Scientist: The target is the ribosomal protein S18 acetylase RimI-like enzyme from Betaproteobacteria.

Target sequence: MASEASLSEAAIEYRLAGPDDALCIAVLAMQVFLDTYTVNGMRPDLARETLEIYAPEAFARRQQDPATTFILAERAGHLIAFAELTLDRVPPHEARPGAAELVRLYVQRYFKRMGLGRELLNRAEALACSQGASNLWLTTWSGNTAARAFYPTQGYRDIGLTSYTIQGSAYENRVFAKALTAGI

Starting minibinder: MKLRVTVEPDEDEDGNPVYRITVEDDDGNTFSPSVAADDTTTPEVLATLARASADYARRIFDGER

The two are predicted to dock like this:
């Protein structure tokens, strides 16, 4: 009883990823992907995507890109959320010099509603700004009503939609962007 | 991966003029952002956005989401 309560009360610590973090990042990303897309059972295409796209080697390769940074949230030394930020990526809707992309903002479902998303976003914005970025942008699925409500509260403006088809299935994303310089 | 990129005039949901950039691979996968069509949307800007769209599409078609 006291030990479980002590663990649940552990402070959340934030840090940048090192090379040894790729395994946990990849597996947490697999968990978040599965929670989002396999709600009606496992399909072979989703299983393949999980094991191939979210492989630890893929994340390790992205960490080697000097433009890419992972910001981690941990409780009691265990990874519970992360943000993936990549500098120098132009959004598809507007040519924005100094644009950076928030590639992923993943929170393990058991730790949602604790402000982790907001804190990781703030840290990603600060990091991007410190590295010379003037804009941060992201895409989110059009049906993700929570994300679409969240980002405007954080100062992001919806700047348009993107449509794509993969293997005959149609998908639609919204693009959100925020200027990072104060006093604009 | 071989990509085809087209740019054509279109309208958004509210009837505002846009340019529709479409990127397609040989497997029929597509990515189609729209860009506001106004006097700031010069041919140079469109070429930049077409390249950015192709780069982004490569990630999506390779399964990065």
């Amino acid at each position: 009883m006291a030990s479980e309560a002590s663990l649940s009360e552990a402070a959340i610590e934030y840090r940048l990823a090192g090379p040894d973090d790729a395994l946990c990042i990849a597996v947490l990303a697999m968990q978040v992907f599965l929670d989002t897309y396999t709600v009606n059972g496992m399909r072979p295409d989703l299983a393949r995507e999980t094991l191939e796209i979210y492989a630890p080697e893929a994340f390790a390769r992205r960490q080697q890109d000097p433009a890419t940074t992972f910001i981690l949230a941990e409780r009691a030394g265990h990874l519970i959320a992360f943000a993936e930020l990549t500098l120098d990526r132009v959004p598809p809707h507007e040519a924005r010099p100094g644009a950076a992309e928030l590639v992923r903002l993943y929170v393990q479902r058991y730790f949602k509603r604790m402000g982790l998303g907001r804190e990781l976003l703030n840290r990603a914005e600060a990091l991007a700004c410190s590295q010379g970025a003037s804009n941060l942008w992201l895409t989110t699925w059009s049906g993700n009503t929570a994300a679409r409500a969240f980002y405007p509260t954080q100062g992001y403006r919806d700047i348009g939609l993107t449509s794509y088809t993969i293997q005959g299935s149609a998908y639609e994303n919204r693009v959100f962007a925020k200027a990072l310089t104060a006093g604009i | 991966m071989k990509l085809r990129v087209t740019v054509e005039p279109d309208e958004d949901e509210d009837g505002n003029p846009v340019y529709r950039i479409t990127v397609e691979d040989d497997d029929g996968n597509t990515f189609s952002p729209s860009v506001a069509a106004d006097d700031t949307t010069t041919p140079e800007v469109l070429a930049t956005l077409a390249r950015a769209s192709a780069d982004y599409a490569r990630r999506i078609f390779d399964g990065e989401r």

Colleague: All structures and binding changes here are a model's predictions, not observations.

Scientist: How does changing the binder's Phe61 to Asn fare against the starting design?

Colleague: It is predicted to fare worse. From the binder's helix, Phe61 rests against the target's Ile166, and with Asn no reliable pose emerges. A small polar amide probably cannot replace that hydrophobic contact.

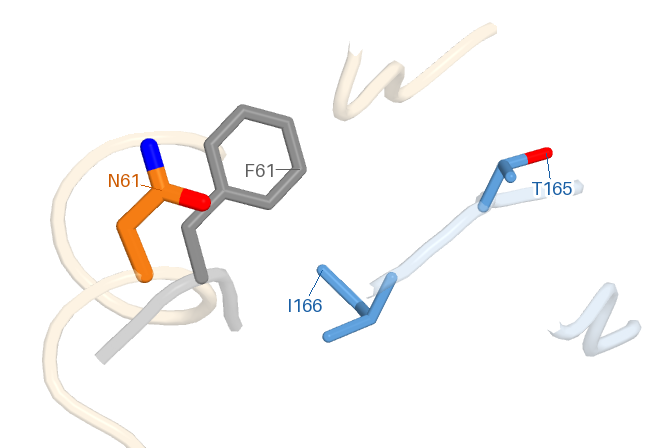
Phe61 to Asn beside Thr165 and Ile166, with the old side chain gray, the new one orange and target residues blue. Each close-up shows one of several predicted models, with close polar atoms joined by dashes; only those that persist from model to model count as bonds in the text.

Scientist: True or false: Ser32 to Glu would favor binding.

Colleague: False; predicted binding is about the same. Either residue pairs the binder's third strand with the target's Ser163 through backbone hydrogen bonds, which may explain the tolerance. The starting design remains the running best.

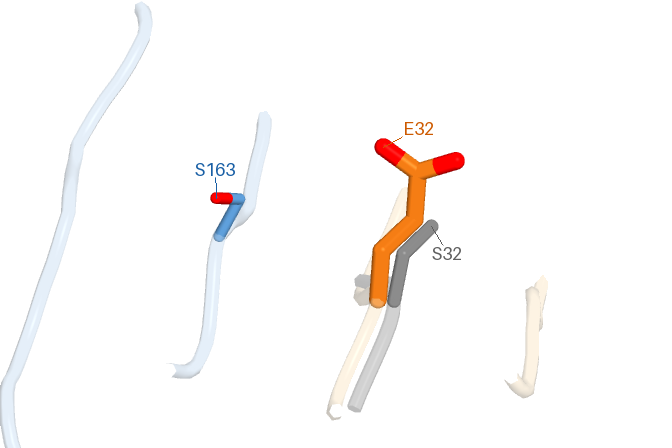
Ser32 to Glu beside the target's Ser163.

Scientist: Does Phe61 to Glu push affinity up or down?

Colleague: Down, in the prediction. Again there is no dependable pose. A carboxylate is presumably a poor substitute for a ring against the target's greasy Ile166.

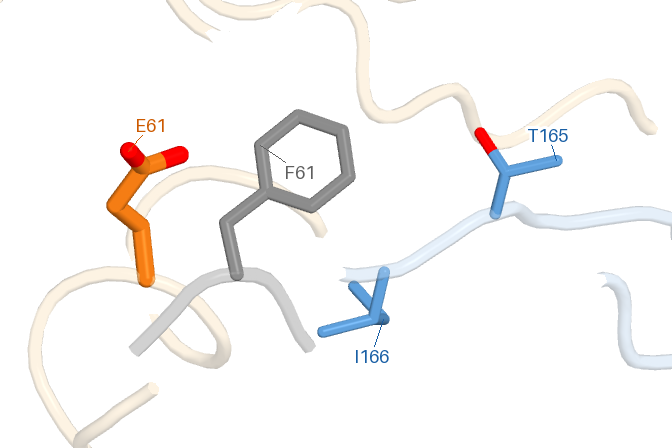
Phe61 to Glu, laid onto the earlier pose, near the target's Thr165 and Ile166.

Scientist: If Phe31 to Ala, Ser34 to Ala and Arg65 to Tyr were the only differences, would binding remain the same?

Colleague: Yes, roughly, as modelled. Strand residue 31 gives up packing against the target's Pro92, Thr162 and Tyr164, residue 34 its hydrogen bond to the target's His93, and the tail its salt bridge to the target's Glu49. New packing by the binder's Pro33 and Tyr56 may compensate. The changes are not kept.

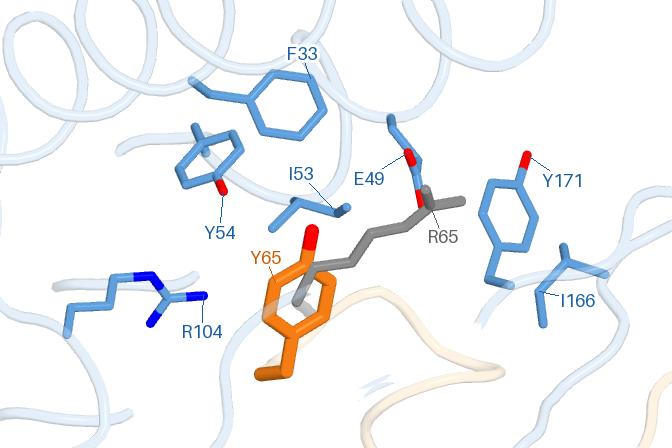
Arg65 to Tyr near the target's Glu49, Ile53 and Arg104.

Scientist: Quick check on Glu13 to Ile, Asn29 to Met and Ser32 to Gln: gain, loss or wash?

Colleague: A large predicted loss, with no trustworthy pose. The binder's Asn29 ordinarily touches the target's Ile166 and hydrogen-bonds to its Gln167 backbone. Met cannot donate that side-chain bond, but the blame can't be assigned among three changes.

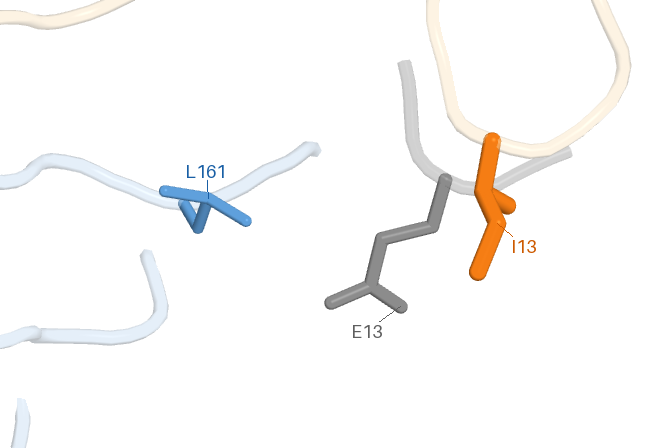
Glu13 to Ile, laid onto the earlier pose, near the target's Leu161.

Scientist: If we change Pro33 to Val, do we lose affinity?

Colleague: No, the model predicts a large gain. Pro33, in the binder's third strand, packs only against the target's Pro92, while Val also reaches His93 and Thr162. Val suits strands and restores the backbone NH that proline lacks, so both shape and packing may help. This becomes the running best.

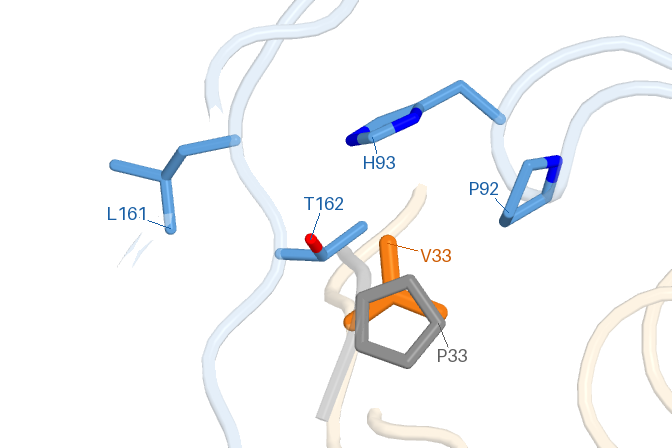
Pro33 to Val among the target's Pro92, His93, Leu161 and Thr162.

Scientist: How does a candidate with Phe31 to Thr, Leu49 to Gln and Asp62 to Asn fare?

Colleague: About equally, by prediction. Thr31 keeps only the target's Tyr164, and Gln49 largely leaves the target's His93–Ala95 loop, where Leu nestles. Residue 62 has no lasting contact either way. New bonds may offset this, including one from the binder's Ser53 to the target's Pro92 backbone. The running best stands.

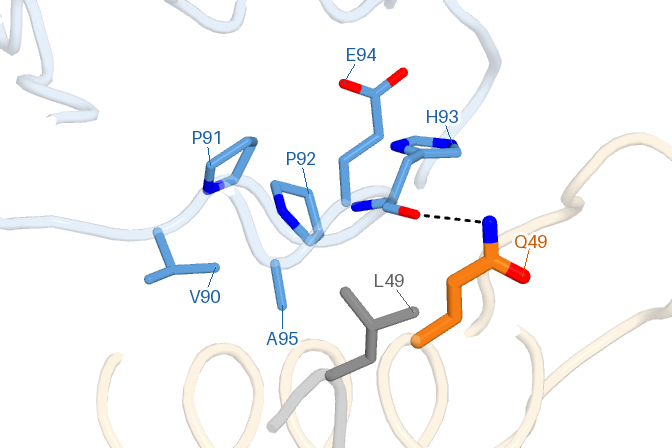
Leu49 to Gln beside the target's loop from Val90 to Ala95.

Scientist: True or false: Asp10 to Ala, Glu13 to Ser and Ser32 to Glu together would favor binding.

Colleague: True, as computed, and all three carry forward. The contacts don't explain it: binder residues 10 and 13 have no persistent partner before or after, and residue 32 keeps its backbone pairing with the target's Ser163. Glu32 alone was neutral in the starting design, and no single change can claim the credit.

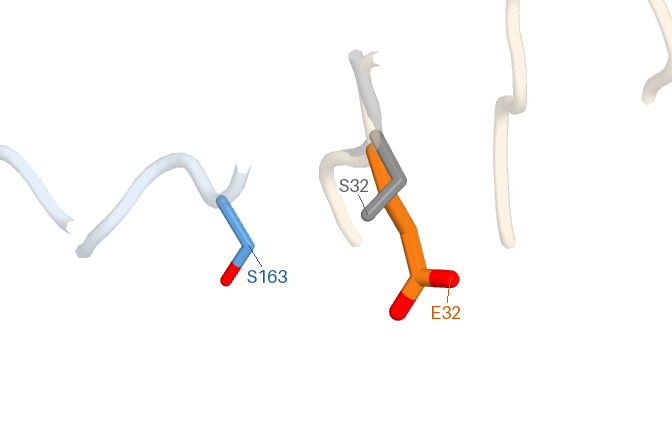
Ser32 to Glu next to the target's Ser163.

Scientist: What's your view of Thr30 to Arg, Phe61 to Leu and Glu64 to Arg: affinity up or down?

Colleague: Down, the model says. Arg30 keeps the strand pairing with the target's Thr165 but drops Thr's additional hydrogen bonds. Leu61 still touches the target's Ile166, while the binder's Ile60 loses it. Arg64 trades packing on the target's Ile53 for contacts including a salt bridge to Glu49, apparently too little to make up the difference.

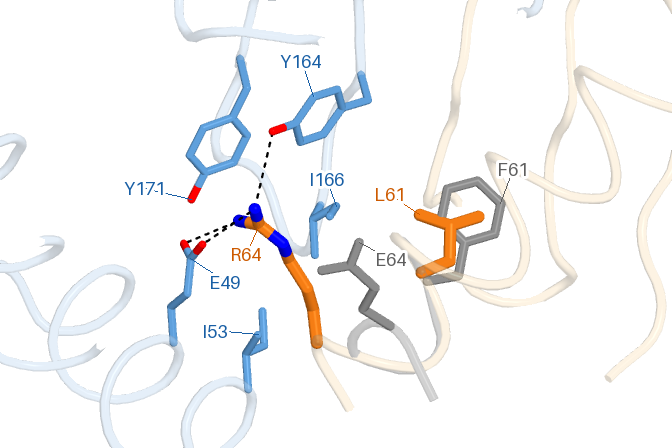
Glu64 to Arg and Phe61 to Leu, with the old binder laid onto the new pose, near the target's Glu49, Ile53, Tyr164 and Ile166.

Scientist: With only Asp25 to Ser, would binding remain the same?

Colleague: Yes, it is expected to stay about level. Neither residue, in the binder's second strand, holds a contact with the target. Asp stays.

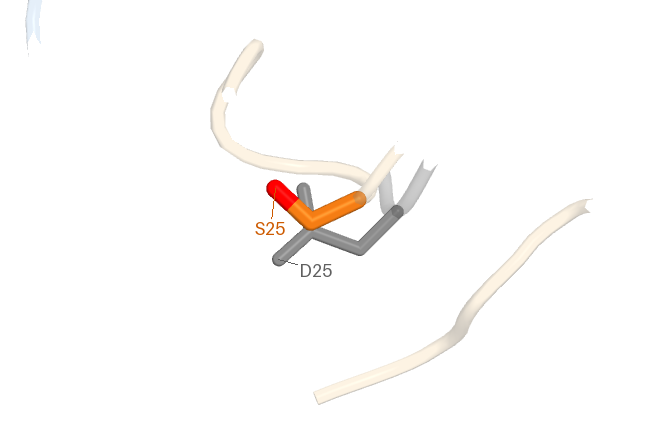
Asp25 to Ser, with no target residue close enough to draw.

Scientist: Tyr56 to Asn: gain, loss or wash?

Colleague: A predicted gain, giving a new running best. From the binder's helix, Tyr56 packs against the target's Pro92, Trp137 and Thr139 and hydrogen-bonds to Thr139 and Asn173. Asn merely grazes Pro92. The binder's Arg65 gains a backbone hydrogen bond with the target's Arg104, so perhaps removing the ring lets the binder settle differently, but the contacts don't readily explain the gain.

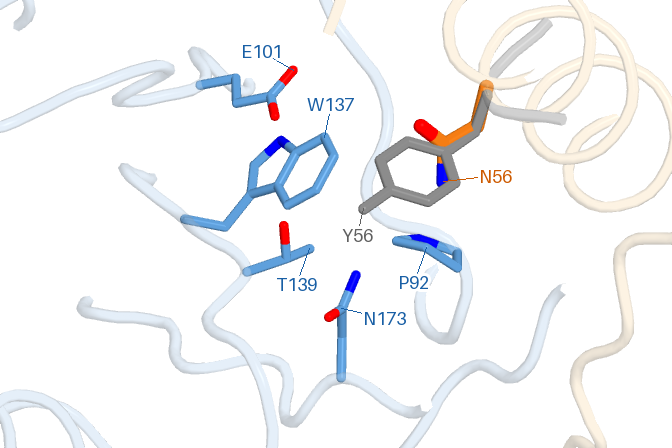
Tyr56 to Asn near the target's Pro92, Trp137, Thr139 and Asn173.

Scientist: If we change Ala52 to Gly, do we lose affinity?

Colleague: No, predicted affinity holds about steady. The helix's Ala52 leans on the target's Val90, which Gly scarcely reaches, so that methyl seems to contribute little. Ala stays.

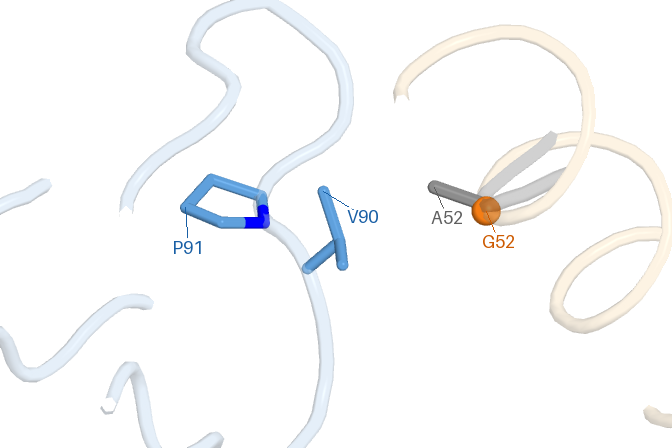
Ala52 to Gly beside the target's Val90 and Pro91.

Scientist: How does Phe31 to Asn with Arg59 to Met and Arg65 to Gln fare?

Colleague: Far worse in the prediction, with no reliable pose. The original side chains all engage the target: Phe31 at Thr162 and Tyr164, Arg59 at Arg89, and Arg65 at Glu49 and Tyr164. Residues 31 and 65 tolerated replacement earlier, so the combination or the altered background may matter.

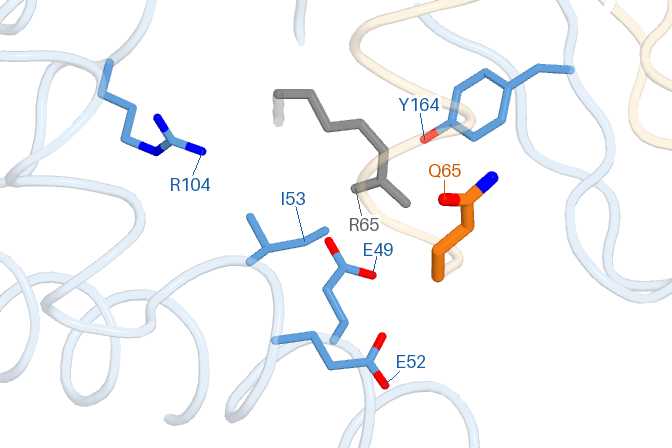
Arg65 to Gln, laid onto the earlier pose, near the target's Glu49, Arg104 and Tyr164.

Scientist: True or false: Arg59 to Lys would favor binding.

Colleague: False; it is predicted to disfavor it. The helix's Arg59 packs against the target's Arg89 despite their like charges. Lys gains a salt bridge to the target's Glu101 but loses that packing and remains near the positive charge. Flat guanidinium groups can stack, which may be Arg's advantage.

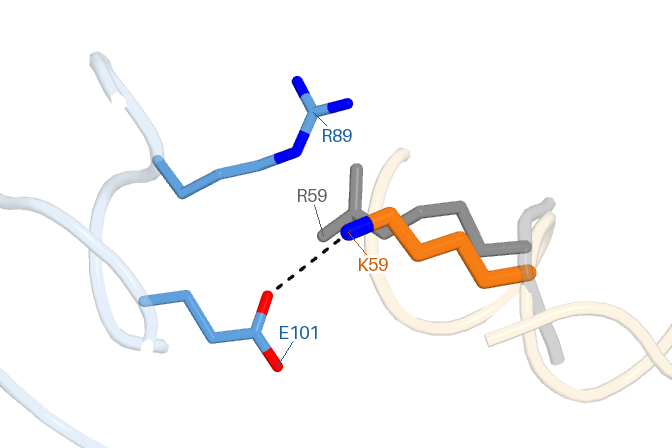
Arg59 to Lys near the target's Arg89 and Glu101.

Scientist: Do Glu32 to Asp, Ala52 to Met and Arg65 to Gln push affinity up or down?

Colleague: Sharply down, as modelled, with no credible pose. Asp is a poor strand former, Met may crowd the target's Val90, and Gln cannot form a salt bridge with the target's Glu49. Any of these could contribute.

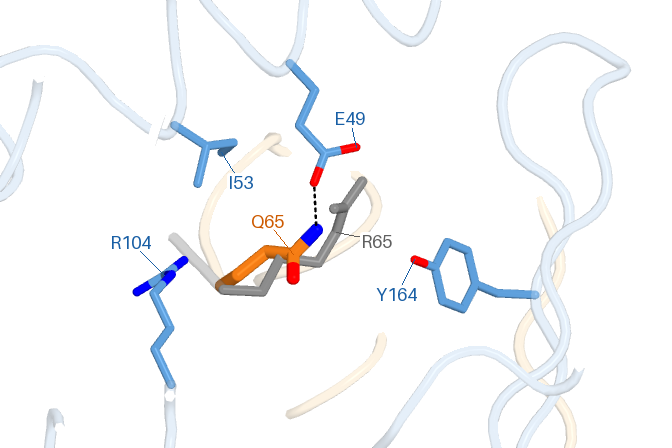
Arg65 to Gln near the target's Glu49, Ile53, Arg104 and Tyr164.

Scientist: Which design is best overall?

Colleague: The one carrying Asp10 to Ala, Glu13 to Ser, Ser32 to Glu, Pro33 to Val and Tyr56 to Asn. It is predicted to bind far better than the start, with a confidently modelled interface.

Its sequence: MKLRVTVEPAEDSDGNPVYRITVEDDDGNTFEVSVAADDTTTPEVLATLARASADNARRIFDGER

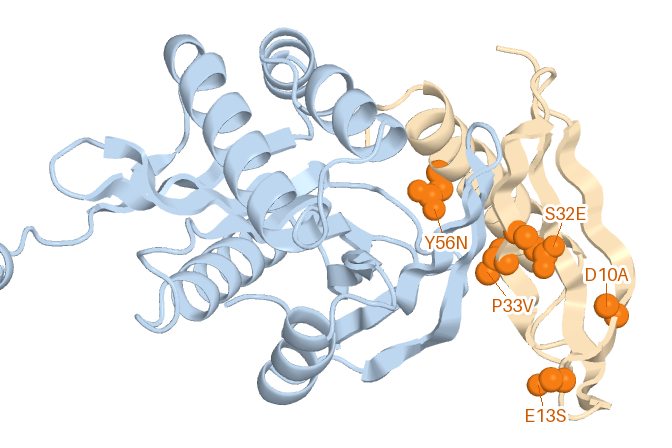
The whole final complex, with the target pale blue, the binder pale orange and side chains that differ from the start as orange spheres.

Scientist: What does this target want from a binder?

Colleague: The predictions favor a strand paired with the target's Ser163 and Thr165, with Thr at binder position 30 and, above all, Val rather than Pro at 33. Along the binder's helix, they favor Arg59 against the target's Arg89, the smaller Asn over Tyr at 56, and hydrophobic residues at 60 and 61, near the target's Ile166.

The binder's Asn29, Phe31, Leu49 and Arg65 supply further hydrogen bonding, packing and a salt bridge, though they were only changed in groups, and the latter three were sometimes replaceable. The predictions argue against Asn or Glu at 61, Lys at 59, and assuming that more contacts mean tighter binding.